# Shaping a minibinder against an HNH endonuclease domain protein

The target was an HNH endonuclease 5 domain-containing protein from Hyphomicrobiales.

Target sequence: MVDTTGICCICGTEGKLSFEHVPPAAAFNDHRVFEADIEKLMEGKWAPGERPTEGSWKQRGAGRYSLCGKCNNDTGSWYGESYVQVAKQAMHLLYRSNGNLSLAYPYGMFPLRFLKQVVTMFFSACGPGLQEKNPDLVRFVLNRDTRQFPPKFQFFAYLHHPESAAIRQSGLTGMKKGPNKQHVFSEIAFPPFGLIMSVDGHPPVDHRLCNITNLSEYTYRAWDIVYLKLPVLHVTTVLPGDFRTIDEVNKDITENRKVGDLLLNAPISG

Starting 71-residue minibinder: MPYFDDEDFEEYRRLYREFRRLVREYRREYGGNTFDILDLLMEFLMSLEDEDIDIGINLNDDDKIIFPDPD

The site combined exposed strands with neighbouring helices and loops. The starting binder paired its first strand with the target's Gly174 and Lys176, and its second with the target's Phe34, Ala36 and Ile167. Its first helix lay against the target's Met42, and its second reached from the target's Leu130 to Lys176.

All structures and outcomes here were computed, so any statement about binding is a prediction. Each trial made substitutions in the parent, the best binder so far, and was compared with it.

## The amino terminus and the helices

Trial 1 put tryptophan in place of Tyr3, leucine in place of Phe9, asparagine in place of Glu11 and valine in place of Glu49. It ranked lower, with no reliable pose. Glu11 had rested on the target's Val259 and the others had only grazed the surface, so the contacts offered little explanation.

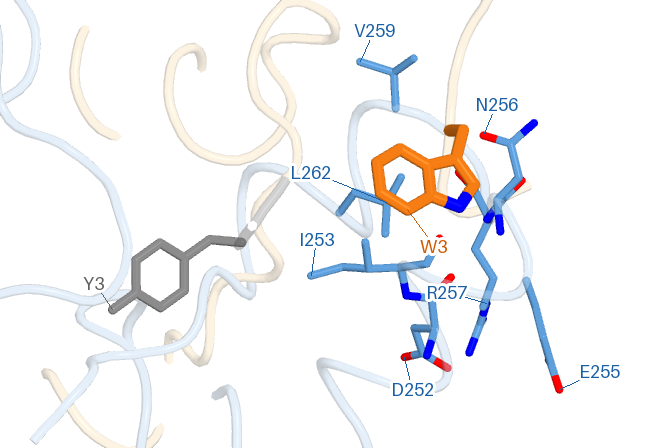
Tryptophan in place of Tyr3, overlaid on the parent's pose near target Ile253 and Asn256, with the old side chain gray, the new orange and target residues blue. The close-ups each come from a single predicted structure, whose polar contacts are dashed; only those that persist from model to model count as bonds in the text.

Trial 2, with arginine in place of Phe4, tryptophan in place of Phe35, lysine in place of Met46 and leucine in place of Ile65, ranked higher and became the parent. The larger ring at 35 kept the target's Leu130, Lys133 and Leu172 and reached its Asn134, Phe153 and Val199. Leu65 retained its backbone bond while shifting its packing from the target's Ile38 to Leu41 and Arg168. Arg4 made no steady contact, and Lys46 hardly any. Fuller hydrophobic packing may have helped, but no substitution was isolated.

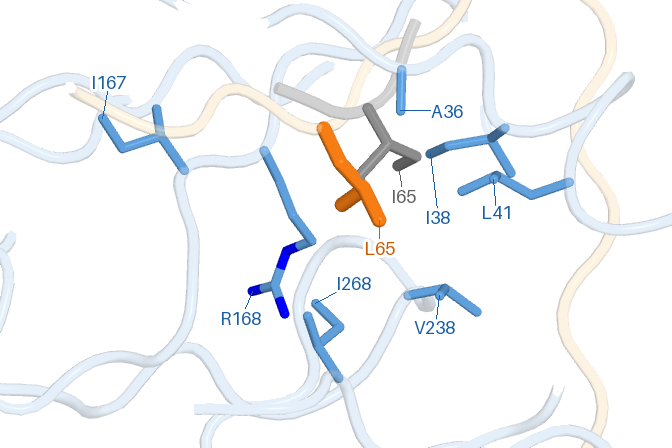
Leucine in place of Ile65, among target Ala36, Ile38, Leu41, Arg168 and Val238.

## The loops and chain ends

Trial 3 combined histidine in place of Tyr3, valine in place of Leu59, leucine in place of Asn60 and glutamate in place of Asp62, and ranked lower. Val59 preserved its contacts, but His3 lost its packing and Glu62 the salt bridge to the target's Arg64. Leu60, lacking an amide, could not reproduce the hydrogen bonds to the backbone of the target's Cys126 and Leu172. The polar losses were a plausible cause.

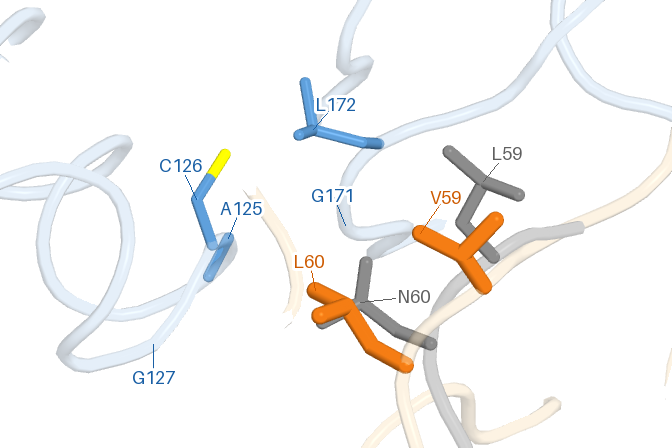
Leucine in place of Asn60 and valine in place of Leu59, near target Cys126, Gly171 and Leu172.

In trial 4, serine in place of Asp5 ranked higher and was carried forward. Neither residue touched the target steadily, so the effect was presumably indirect. The first helix gained contacts, including a hydrogen bond from Arg17 to the backbone of the target's Met42.

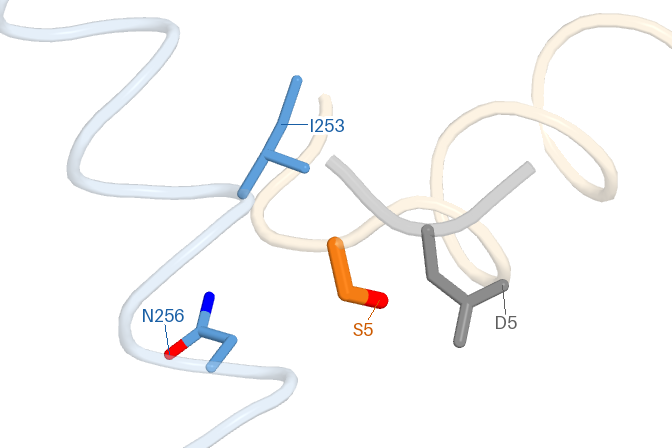
Serine in place of Asp5, with the old binder overlaid on the new pose near target Ile253 and Asn256.

Arginine in place of Pro70 ranked lower in trial 5. The proline had packed on the target's Arg51, whereas the arginine brought a like charge close to it, suggesting repulsion in this pose.

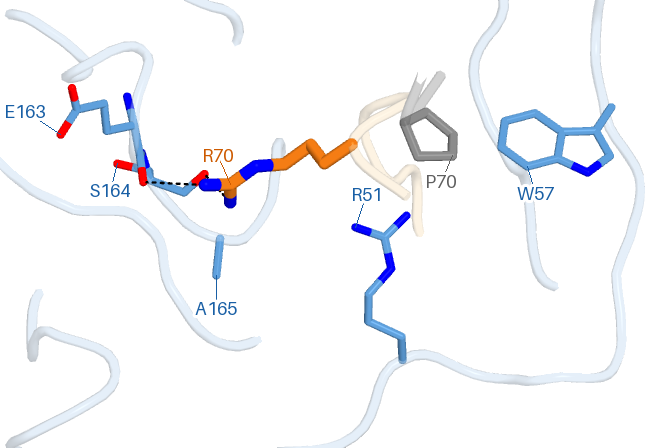
Arginine in place of Pro70, near target Arg51, Trp57 and Ser164.

## The second helix and first strand

With serine in place of Trp35 and aspartate in place of Ile55, trial 6 ranked far lower and gave no dependable pose. Serine was too small to cover the patch around the target's Leu130 and Val199, and aspartate put charge where isoleucine had packed on the target's Lys176. Either could have been responsible.

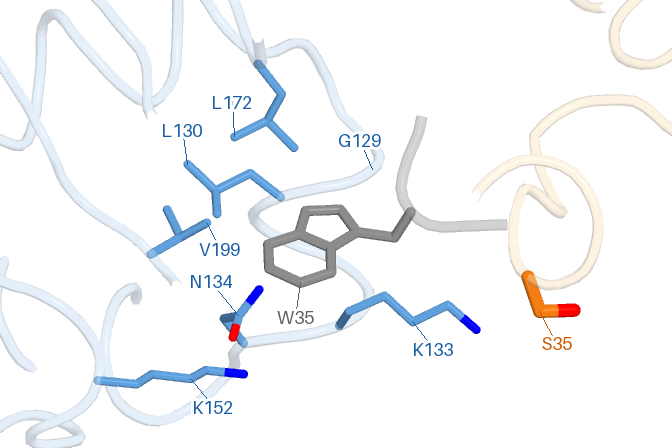
Serine in place of Trp35, overlaid on the parent's pose near target Leu130, Lys133, Leu172 and Val199.

Trial 7 introduced tyrosine in place of Pro2, aspartate in place of Leu48, tryptophan in place of Asp54 and glutamine in place of Pro68. The variant ranked far lower, and its pose shifted. Trp54 exchanged a salt bridge with the target's Lys177 for packing on its Met175 and Leu239, while binder residues 48, 53 and 55 lost their bonds to the target's Lys176. The new packing apparently could not compensate for the disrupted strand pairing.

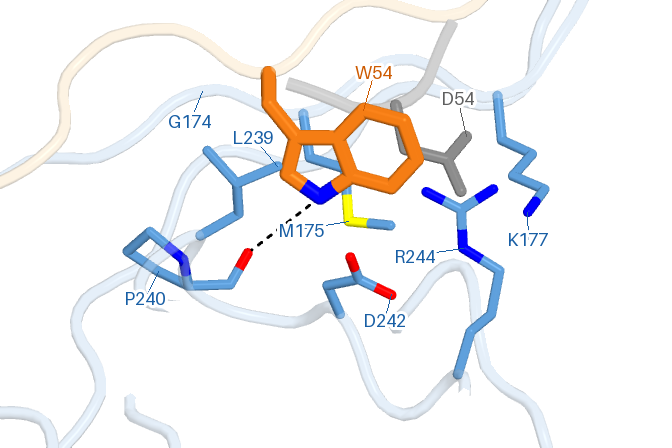
Tryptophan in place of Asp54, with the old binder overlaid on the new pose near target Met175, Lys177 and Leu239.

## Contacts along both helices

Leucine in place of Arg4, together with glutamine in place of Tyr12, ranked lower in trial 8. Position 4 remained peripheral. Gln12 left the target's Met42 for its Asp261 and Leu262, and the binder's Arg13, Arg17 and Arg20 each lost a contact. The aromatic ring may have helped seat this helix on the methionine.

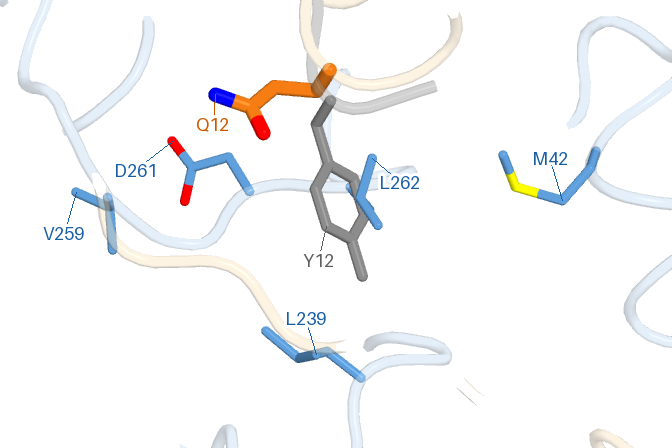
Glutamine in place of Tyr12, near target Met42, Asp261 and Leu262.

Trial 9 carried alanine in place of Pro2, phenylalanine in place of Leu45, aspartate in place of Glu49 and alanine in place of Asp63. It ranked about level, and the parent stayed. Phe45 kept leucine's contacts and reached the target's Lys176, with which Asp49 formed a salt bridge. Ala63 retained its backbone bond to the target's Ile38 but lost the bond to its Gly171. Gains and losses may have cancelled.

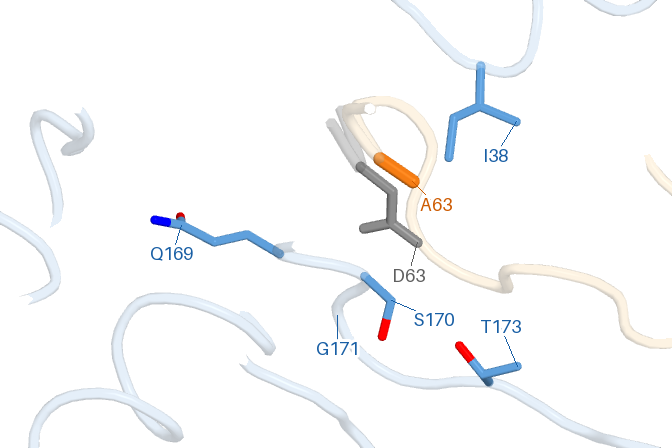
Alanine in place of Asp63, near target Ile38, Ser170 and Gly171.

Trial 10 ranked lower with glutamine in place of Arg13 and tyrosine in place of Leu38. Tyr38 packed on the target's Val184, as leucine had. The shorter, neutral Gln13 still bonded to the target's backbone but no longer reached its Lys45 or Trp46. Elsewhere, the binder's Asp54 lost its salt bridge, so the cost may have been distributed.

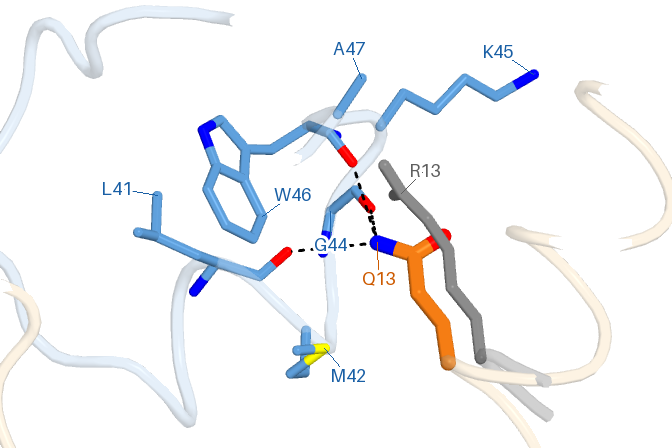
Glutamine in place of Arg13, beside target Met42, Gly44, Lys45 and Trp46.

## The aromatic contacts and paired strands

Glutamate in place of Trp35 and isoleucine in place of Phe67 left trial 11 ranking far lower. Glu35 touched only the target's Lys133, abandoning the hydrophobic patch. Ile67 kept its backbone pairing with the target's Phe34 but lost its Arg51 and Ala166. Both substitutions removed broad ring surfaces, a likely reason for the fall.

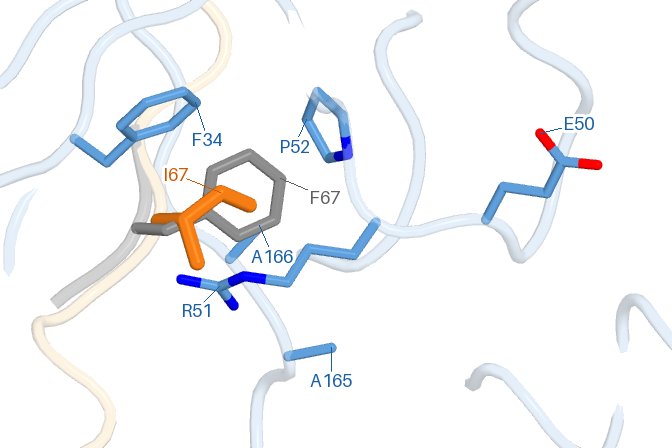
Isoleucine in place of Phe67, near target Phe34, Arg51, Pro52 and Ala166.

Trial 12 put asparagine in place of Arg4, glutamate in place of both Arg20 and Ile53, and threonine in place of Ile55. It ranked far lower, without a credible pose. Arg20 had formed a salt bridge with the target's Glu39, which glutamate would be expected to repel. Both isoleucines had bonded through their backbones to the target's Lys176, and polar replacements may have unsettled that pairing.

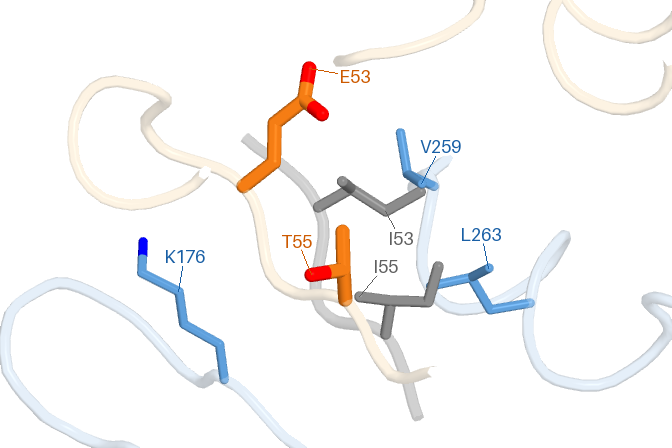
Threonine in place of Ile55 and glutamate in place of Ile53, with target Lys176, Val259 and Leu263.

In trial 13, leucine in place of Ile57 ranked lower. The backbone hydrogen bond to the target's Gly174 gave way to a glancing contact. Leucine favors strands less than β-branched isoleucine, which may have mattered in this parent.

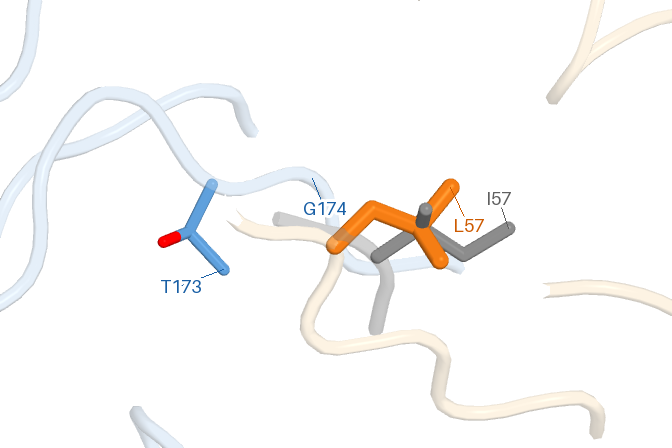
Leucine in place of Ile57, beside target Thr173 and Gly174.

Alanine in place of Leu45, the sole substitution of trial 14, ranked far lower and yielded no trustworthy pose. Leucine had extended from the second helix onto the target's Gly174, Met175 and Gln182. Glycine leaves room on a strand's face, and alanine was probably too short to fill it, unlike the phenylalanine of trial 9.

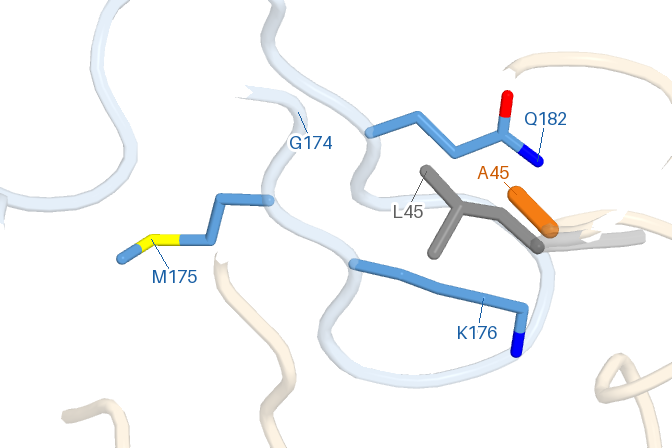
Alanine in place of Leu45, near target Gly174, Met175, Lys176 and Gln182.

## The strands and their flanking loops

Trial 15 paired arginine in place of Glu51 with arginine in place of Pro70, ranked higher and supplied the next parent. The binder's Arg51 kept the backbone bond to the target's Lys176. Arg70 now bonded to the backbone of the target's Ser164, without the like-charge encounter of trial 5. Since Arg70 alone had ranked lower, the gain depended on the substitution at 51, by itself or in combination, though its contact did not reveal why.

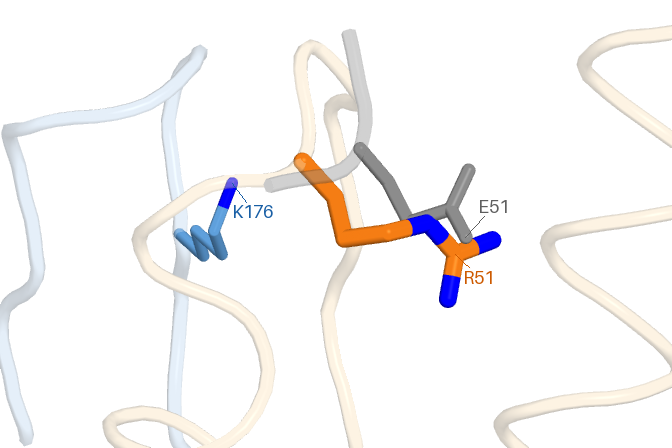
Arginine in place of Glu51, beside target Lys176.

Trial 16 returned to leucine in place of Ile57, which now ranked higher and was retained. The backbone bond to the target's Gly174 survived, and the binder's Leu41 gained packing on the target's Thr173 and Val184. The reversal from trial 13 suggested that leucine's value depended on the surrounding sequence and on keeping the strands paired.

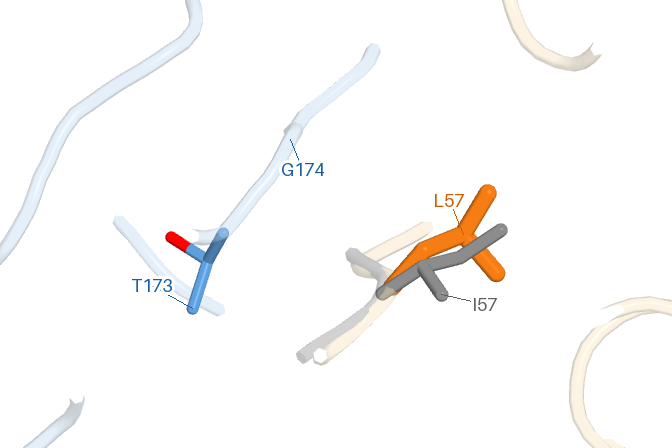
Leucine in place of Ile57, next to target Thr173 and Gly174.

Trial 17 combined proline in place of Leu45, phenylalanine in place of Leu57, lysine in place of Asn60 and glutamine in place of Ile66. It ranked far lower, and no convincing pose emerged. Proline could have broken the second helix, while glutamine replaced a hydrophobic side chain lying on the target's Val33 and Ile167. Positions 57 and 60 had both bonded to the target's backbone, so the cause could not be singled out.

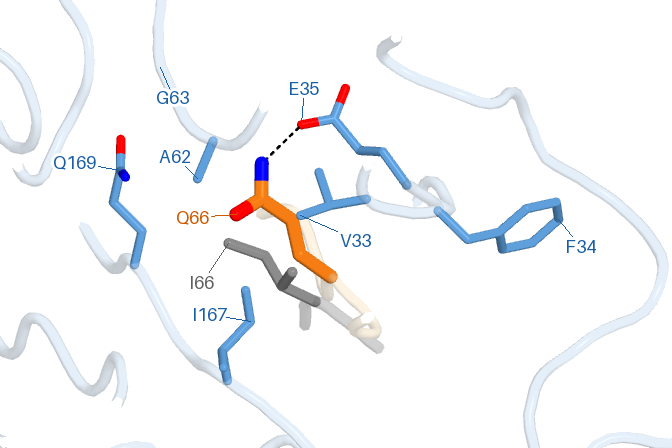
Glutamine in place of Ile66, near target Val33, Ile167 and Gln169.

## What the target asks of a binder

The best design came from trial 16 and ranked far higher than the start, with a confidently predicted interface. It carried Arg4, Ser5, Trp35, Lys46, Arg51, Leu57, Leu65 and Arg70.

Final sequence: MPYRSDEDFEEYRRLYREFRRLVREYRREYGGNTWDILDLLMEFLKSLEDRDIDIGLNLNDDDKLIFPDRD

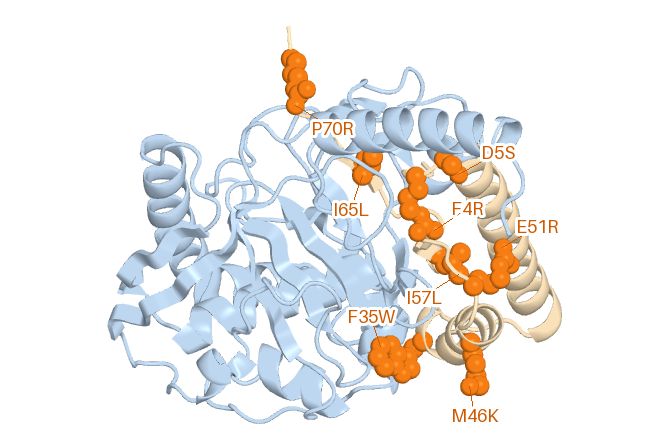
The final complex, with the target pale blue, the binder pale orange and side chains differing from the start as orange spheres.

The predictions favored intact backbone pairing, from binder positions 55 to 59 along the target's Leu172 to Lys176, and from 65 to 67 with its Phe34, Ala36 and Ile167. Hydrophobic side chains accompanied that pairing. The clearest single requirement was a bulky nonpolar residue at 45, over the target's Gly174. Combined substitutions also pointed to tryptophan at 35 for the patch around the target's Leu130, and to aromatic rings at 12 and 67.

Around this core, the favored designs kept Arg13 bonded to the target's backbone, Arg20 opposite its Glu39, Asp54 beside its Lys177, Asp62 opposite its Arg64, and a hydrogen-bonding Asn60. The predictions argued against shrinking position 45, placing small or charged residues at 35, or making 55 polar. Leu57 and Arg70 were favored only in the right company and would need reassessing in any new parent.